# Designing a minibinder against a bacterial rRNA methyltransferase

A tryptophan on a helix near the N-terminus was the landmark of this site on a bacterial rRNA (guanine-N(2)-)-methyltransferase. The binder set against it was a helical protein of 87 residues. All structures and effects on binding here were computational predictions, plausible estimates rather than measurements.

Target: MCSPALHWILARFFLQHLPHDIEGEIVDLGCGNGVIGLQALEQNPQAEVLFVDESYMAVASSQLNVELNRPQDLACCQFRVNNVLSGFPSDRLHAVLCNPPFHQQHAVTDHLAWQMLRDAKRCLQYGGELRIVGNRHLGYHQKMKKLFGNCELVASNAKFVVLRSVKLR

Starting binder: NNESSEEEKKKVQEFLKRLIKKLDELIKELSGEEKEEAKELKKLVKEFKKSEKSYNFKELFKEARKYPNVYLLFVFLAMDILMEMMQ

Backbone model:
């Protein structure tokens, strides 16, 4: 449904507001073509990046992306087809980066949004962060504040927000 | 004449054709340094498409890094086309 230009505008906004200097494990959740995780490697040279998506083609595209653009970082990457973070260990991740999937032509349902947030919180270590980009009307700020007890507005424009929550408890 | 090699050359040519088309569409919407860099990327892709028997995609992306204002956009477009063609 979304035009390539609209899809890029959302990704570009998120790319401008990614964390830097994280050491440890970062997940690109719903990685798609892998551009978010690719930039995360650039900004976080001490990190390992896990590219996670439910789509086999998305995960294959992300792997190819790293092979073509940052082959020196392949040893620091994992590529996993998965239902959100089901089965991942609890309390281990330093960051989860999420651009919820508009590439599937449908808005994320309320149930799926909550699953994503709960999985991210469970898998984050204490002090780890969830960072998400989305349409400002999708209500992620309220959900993240409810679930994490905190939610920072990292950036916003007319259509989109970048939000950050830290696992404190 | 091996069918696998000819099919791969066809896929590479189709990929580069689609990438040029997307760059053309993009250039119409860009301004300033981004527009100028996108025009240079389009020229680069056209030259790569005309080149000899096969093309090294790693070299294409390495050269694209010379255009920092549109590099990630180029990667985004290219990887989306490749993902679509893997269908």
């Amino acid at each position: 449904m979304c035009s390539p230009a609209l899809h890029w505008i959302l990704a570009r906004f998120f790319l401008q507001h990614l964390p830097h200097d994280i050491e440890g494990e970062i997940v690109d959740l719903g990685c798609g073509n892998g551009v978010i995780g690719l930039q995360a490697l650039e900004q976080n040279p001490q990190a390992e990046v896990l590219f996670v998506d439910e789509s086999y083609m998305a995960v294959a595209s992300s792997q190819l992306n790293v092979e073509l653009n940052r082959p020196q970082d392949l040893a620091c990457c994992q590529f996993r087809v998965n239902n959100v973070l089901s089965g991942f260990p609890s309390d281990r991740l330093h960051a989860v980066l999420c651009n919820p999937p508009f590439h599937q032509q449908h808005a994320v349902t309320d149930h799926l949004a909550w699953q994503m947030l709960r999985d991210a919180k469970r898998c984050l270590q204490y002090g780890g962060e969830l960072r998400i980009v989305g349409n400002r009307h999708l209500g992620y700020h309220q959900k993240m504040k409810k679930l994490f007890g905190n939610c920072e507005l990292v950036a916003s424009n007319a259509k989109f927000v970048v939000l950050r929550s830290v696992k404190l408890r | 004449n091996n069918e696998s090699s000819e099919e791969e050359k066809k896929k590479v040519q189709e990929f580069l054709k689609r990438l040029i088309k997307k760059l053309d569409e993009l250039i119409k919407e860009l301004s300033g340094e981004e527009k100028e860099e996108a025009k240079e990327l389009k020229k680069l892709v056209k030259e790569f498409k005309k080149s000899e028997k096969s093309y090294n995609f790693k070299e294409l992306f390495k050269e694209a890094r010379k255009y920092p204002n549109v590099y990630l956009l180029f990667v985004f477009l290219a990887m989306d086309i490749l993902m679509e063609m893997m269908q």

The binder's fourth helix lay across the site, reaching from target W8 past the loop residue N33 to target M57 and S61. Its third helix met target L68 and N69, and its second met target R12. Each design was compared with the baseline, the best so far and initially the starting binder. Mutations were carried forward only when they improved on it.

## 1. F76H

Expected effect on affinity, F76H: none. Binder F76, on helix 4, had nestled among target H7, W8, A11, N33 and V35, with a backbone hydrogen bond to N33. Histidine kept that bond but packed only against W8. It also formed another hydrogen bond to N33, which may have offset the lost nonpolar contact.

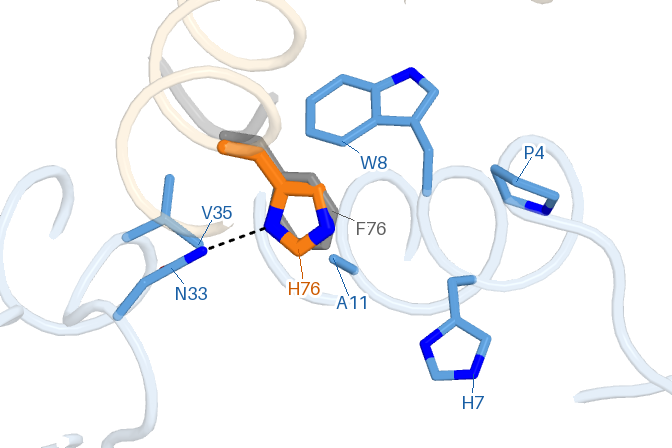
F76H beside target H7, W8, N33 and V35, with the old side chain in gray, the new one in orange and target residues in blue. Each close-up shows one of several predicted models, with close polar atoms joined by dashes; the description keeps to bonds found in a majority of the models.

## 2. F76Y + M79K + L82A

Here F76Y + M79K + L82A sharply lowered predicted binding. The binder could no longer be placed reliably on the target. All three positions lay on helix 4, where M79 had rested against target N33, L64 and N65, and L82 had grazed target L64 and L68. Burying a lysine charge in the methionine's place was a plausible cause, though this design could not separate the mutations.

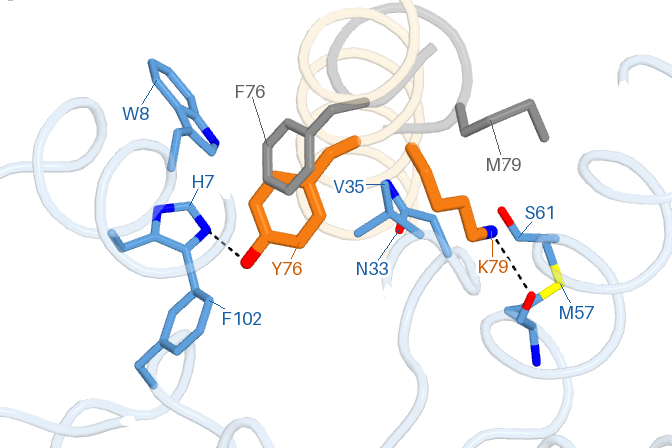
F76Y and M79K with target W8, N33, V35, M57 and S61.

## 3. F76L

With F76L in place, the binder appeared to match the baseline in predicted affinity. Leucine covered less of the target than phenylalanine, but still reached W8 and V35 and preserved the backbone bond to N33. An aromatic ring seemed dispensable here.

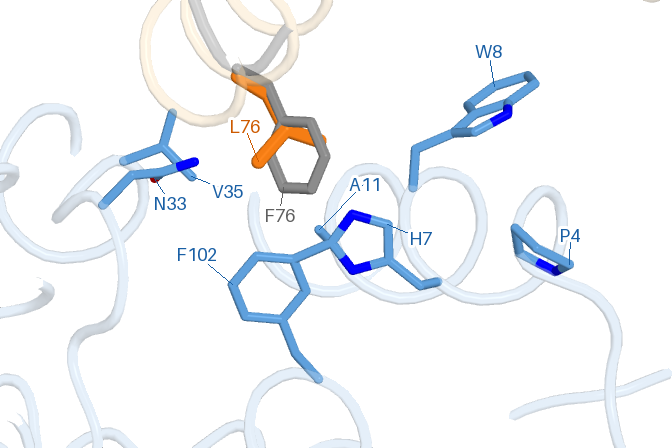
F76L among target H7, W8, A11, N33 and V35.

## 4. D80N

For predicted binding to the target, D80N was neutral. Binder D80, on helix 4, had hydrogen-bonded to target N33, and asparagine did the same, while binder M86 lost touch with target A60. The two side chains are nearly the same shape, so the result suggested that the negative charge was unnecessary.

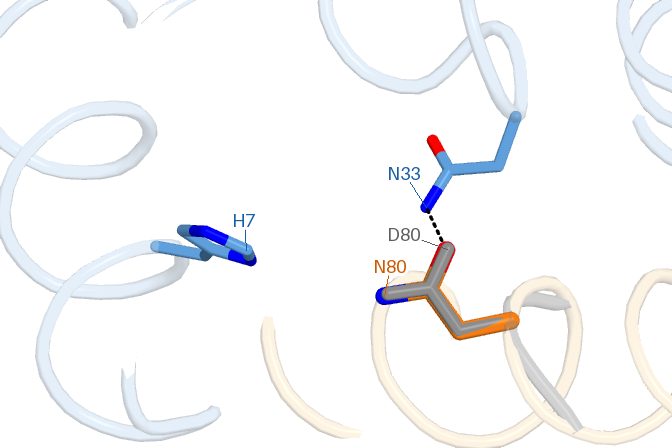
D80N beside target H7 and N33.

## 5. K22V

When K22V was made, modelled binding stayed put. The lysine, on binder helix 1, had only brushed target P4, and the shorter valine found no lasting partner. Such a marginal contact apparently contributed little.

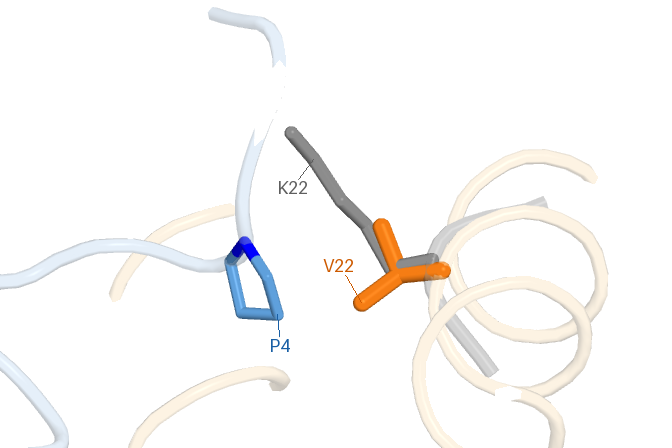
K22V near target P4.

## 6. K58L

As a result of K58L, predicted affinity decreased. Both lysine and leucine lay against target L68 from binder helix 3, so the local contact did not explain the drop. Elsewhere, binder F61 and V75 lost their hold on target N69. Binder E29 gained contact with target W8, and binder R65 no longer sat by the like-charged target R70, yet neither change made up the loss. The branched leucine may have altered how the binder sat.

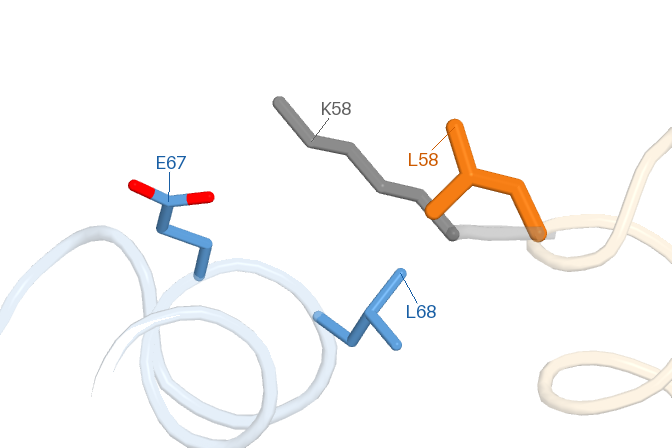
K58L beside target E67 and L68.

## 7. S31D + L41V + K46E

Expected effect on affinity, S31D + L41V + K46E: none. Position 31 lay in a binder loop and the other two on helix 2, and none engaged the target consistently before or after. Making the binder more negative away from the interface brought no evident benefit.

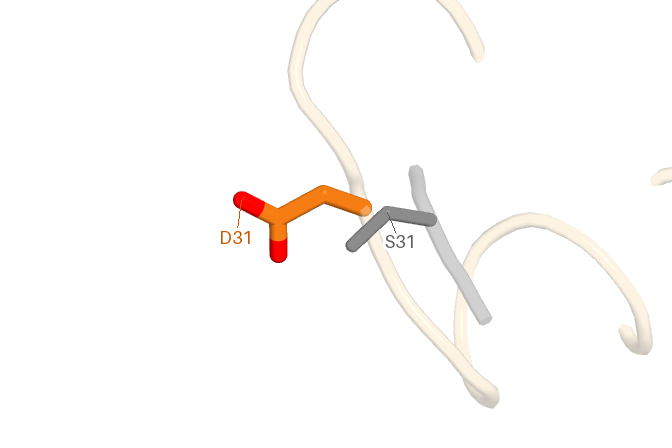
S31D, with no target residue near enough to draw.

## 8. L72S

Here L72S kept predicted binding steady. The leucine, on binder helix 4, had leaned against target L15 and Q39, whereas serine merely skimmed target W8. Binder M86 also slipped off target A60. Losing a nonpolar side chain at an interface is often costly, but this patch appeared to bear little of the load.

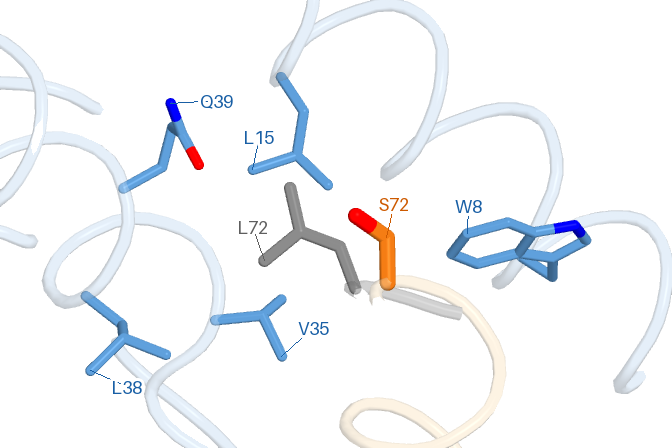
L72S with target W8, L15, V35, L38 and Q39.

## 9. E29K + F76Y + M86G

With E29K + F76Y + M86G in place, the binder was predicted to perform much like the baseline. Tyrosine reproduced the phenylalanine's contacts, and binder position 29, on helix 1, grazed target A5 with either charge. Glycine gave up the contacts of M86 with target A60 and S61, and binder M79 lost its backbone bond to S61. Because tyrosine was tolerated here, suspicion for design 2 shifted toward M79K or L82A.

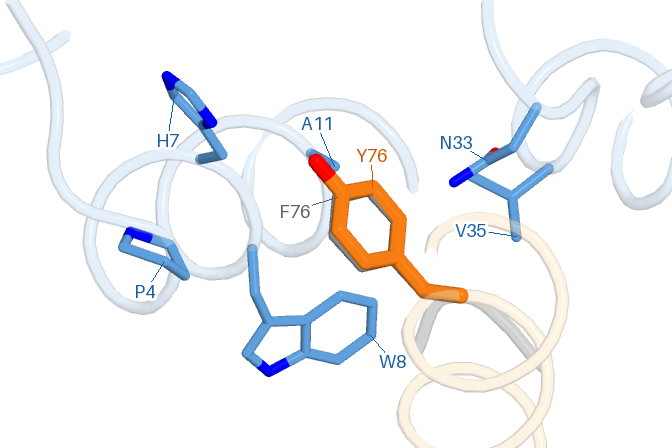
F76Y among target H7, W8, A11, N33 and V35.

## 10. F76E

For predicted binding, F76E was detrimental. Glutamate touched only target W8, and the backbone bond to target N33 disappeared. Farther along helix 4, binder M79, M83 and M86 lost contacts with target S61, A58 and A60, respectively. Histidine, leucine and tyrosine had all been tolerated and had all kept the N33 bond. The likely problem was a negative charge in a largely nonpolar pocket.

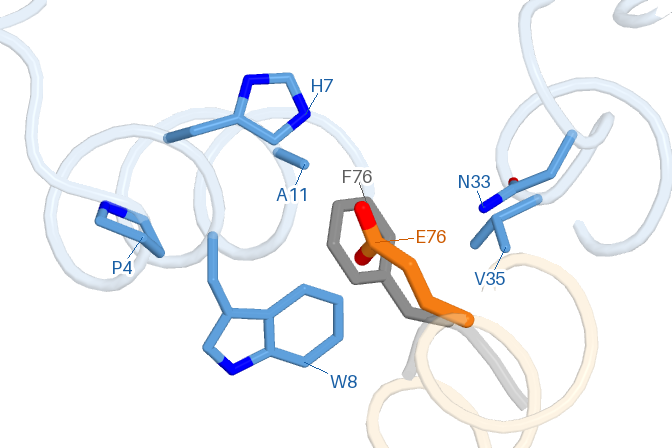
F76E with target H7, W8, A11, N33 and V35.

## 11. F61V + V75H + M83L

When F61V + V75H + M83L was introduced, modelled binding went down steeply. On binder helix 3, valine kept the contact of F61 with target N69 but lost L68. On helix 4, leucine retained target M57 while giving up A58 and S61. Binder H75 added hydrogen bonds to target N65 and N69, and binder E33 and E37 formed salt bridges with target R12. These polar gains apparently could not replace the lost packing, though no single mutation could be blamed.

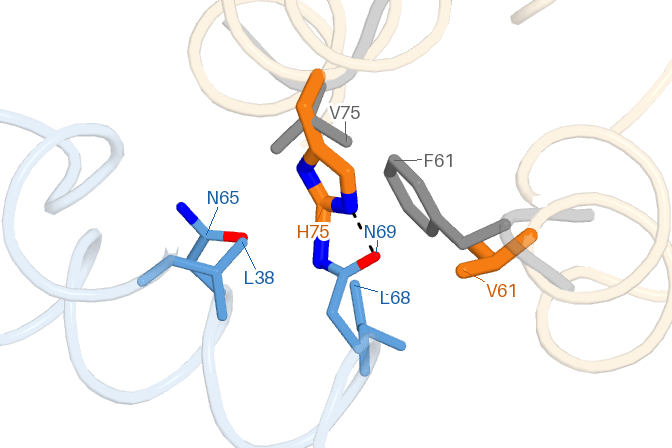
V75H and F61V beside target L38, N65, L68 and N69.

## 12. L26M

As a result of L26M, predicted affinity increased. The leucine, on binder helix 1, had made no sustained contact with the target. Methionine reached target W8, and binder E29 settled against the same tryptophan. A longer, flexible, nonpolar side chain suits a broad indole ring, and this added coverage probably explained the gain. The L26M binder became the baseline.

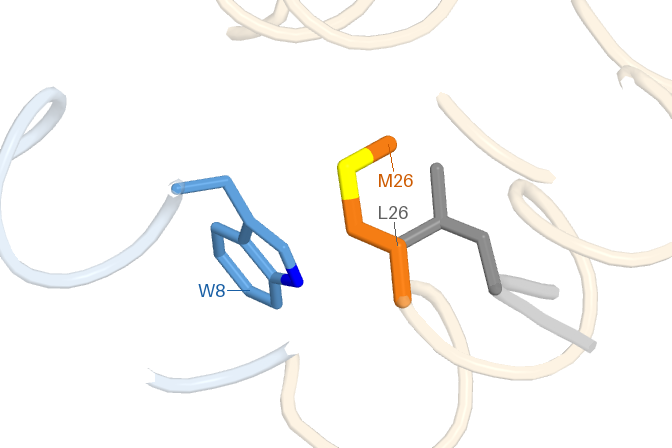
L26M beside target W8.

## 13. E52G + F76Y + D80N

Expected effect on affinity, E52G + F76Y + D80N: none, relative to the new baseline. Binder Y76 kept the phenylalanine's contacts, N80 kept the hydrogen bond to target N33, and loop position 52 stayed clear of the target. The two conservative interface mutations were tolerated together but offered no reason to keep them.

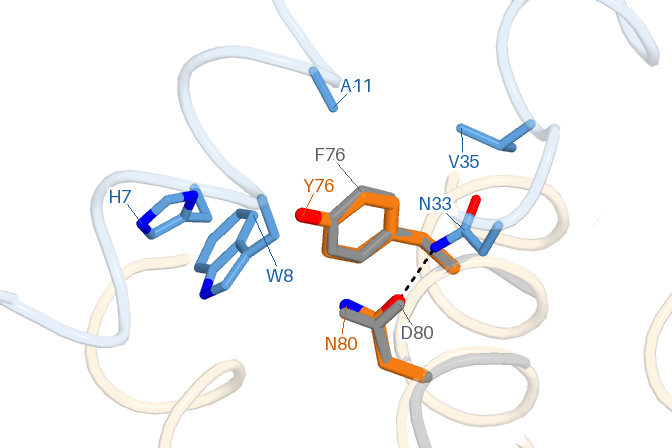
F76Y and D80N with target H7, W8, A11, N33 and V35.

## 14. E34A

Here E34A left predicted binding essentially unchanged. Binder E34, on helix 2, had formed a salt bridge with target R12, which alanine scarcely reached. Surface salt bridges often yield little because water competes for both charges, and that may have been the case here.

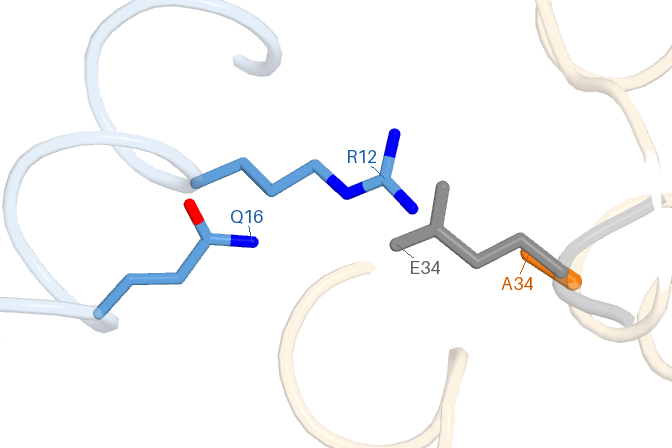
E34A near target R12 and Q16.

## 15. D80S

With D80S in place, the binder was predicted to fall far below the baseline. Serine lost the hydrogen bond to target N33. Binder E29 and L30 also came away from target W8, and binder L73 from target R12, although M26 picked up target A5. Since asparagine had substituted well, position 80 seemed to need a polar group with enough reach to meet N33, and serine was probably too short.

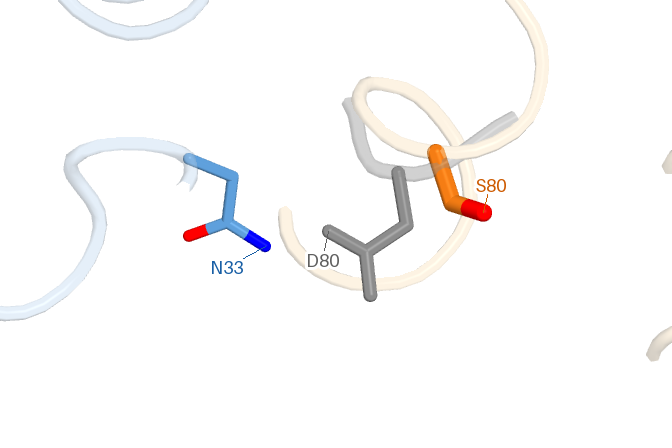
D80S near target N33.

## 16. K22A + E34Q + F76Y

For predicted binding, K22A + E34Q + F76Y was neutral. Alanine dropped the binder's faint contact with target P4, glutamine replaced the salt bridge to target R12 with a hydrogen bond, and tyrosine again occupied the pocket by target W8. This agreed with the earlier tolerance at all three positions.

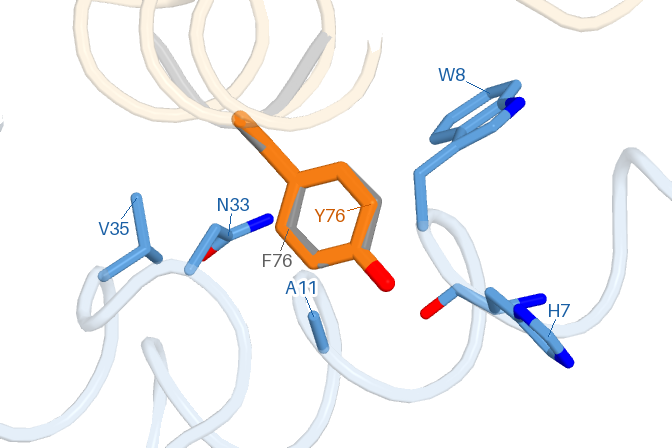
F76Y with target H7, W8, A11, N33 and V35.

## 17. E34D + F61I + L73R

Once E34D + F61I + L73R was made, modelled binding dropped drastically. No dependable bound arrangement emerged. Binder L73, on helix 4, had lain against target W8 and R12, so arginine there would have put a positive charge beside another. Isoleucine also removed the binder ring that had met target L68 and N69. Either was a likelier cause than E34D, given the tolerance at position 34, but none was tested alone.

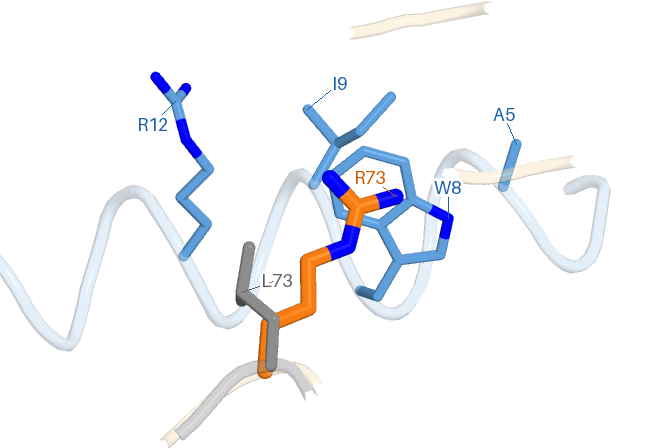
L73R, overlaid on the earlier design's pose, with target A5, W8, I9 and R12.

## 18. L44Y + E52G + P68G

As a result of L44Y + E52G + P68G, predicted affinity increased. Binder position 44 lay on helix 2 and the other two in loops, and none held a contact with the target before or after. Elsewhere, binder E29 gained a hydrogen bond to target S3, and E29 and L30 shifted from target W8 to A5. Binder L73 lost its contact with target R12. An indirect adjustment of the binder's helices was possible, but the contacts did not establish a cause or single out a mutation. All three were kept.

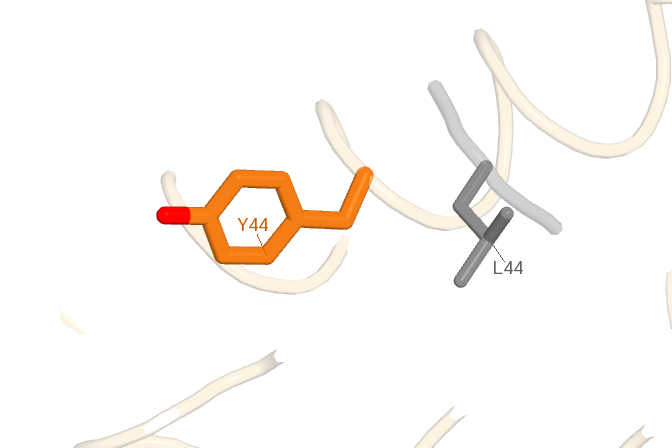
L44Y, with no target residue within drawing range.

## The final design and what the target wants

Design 18 was the best overall, carrying L26M + L44Y + E52G + P68G. It was predicted to bind better than the starting binder, with a confidently modelled interface.

Final binder: NNESSEEEKKKVQEFLKRLIKKLDEMIKELSGEEKEEAKELKKYVKEFKKSGKSYNFKELFKEARKYGNVYLLFVFLAMDILMEMMQ

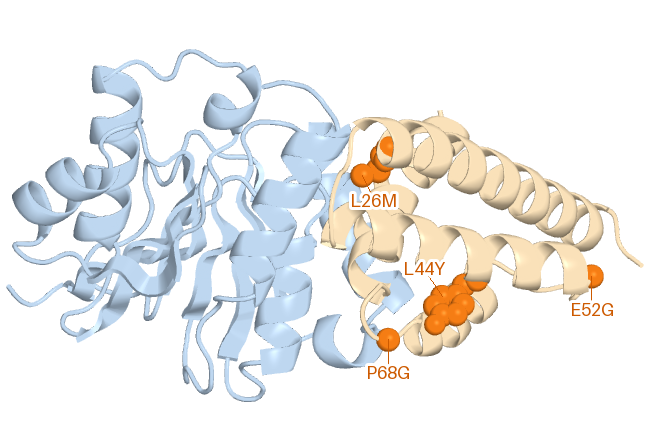
The whole final complex, with the target in pale blue, the binder in pale orange and side chains that differ from the start as orange spheres.

The predictions favored nonpolar coverage of target W8, supplied by binder M26, L73 and F76. Methionine at 26 was the only mutation that helped on its own. Position 76 accepted phenylalanine, tyrosine, leucine or histidine, all of which kept the backbone bond to target N33. Binder position 80 needed to reach that same N33, which aspartate and asparagine both did.

Along the target stretch from M57 to N69, the predictions favored keeping binder F61, V75, M79, L82 and M83 nonpolar and close to their original shapes, though this evidence came only from combined mutations. Binder positions 22, 34, 72 and 86 were forgiving. Final binder E33, E34 and E37 all paired with target R12, but the salt bridge from E34 had been dispensable when tested.

The predictions argued against glutamate at binder position 76, serine at 80 and leucine at 58. Less directly, they warned against a positive charge at 73 or 79, and against trading close packing for additional polar contacts.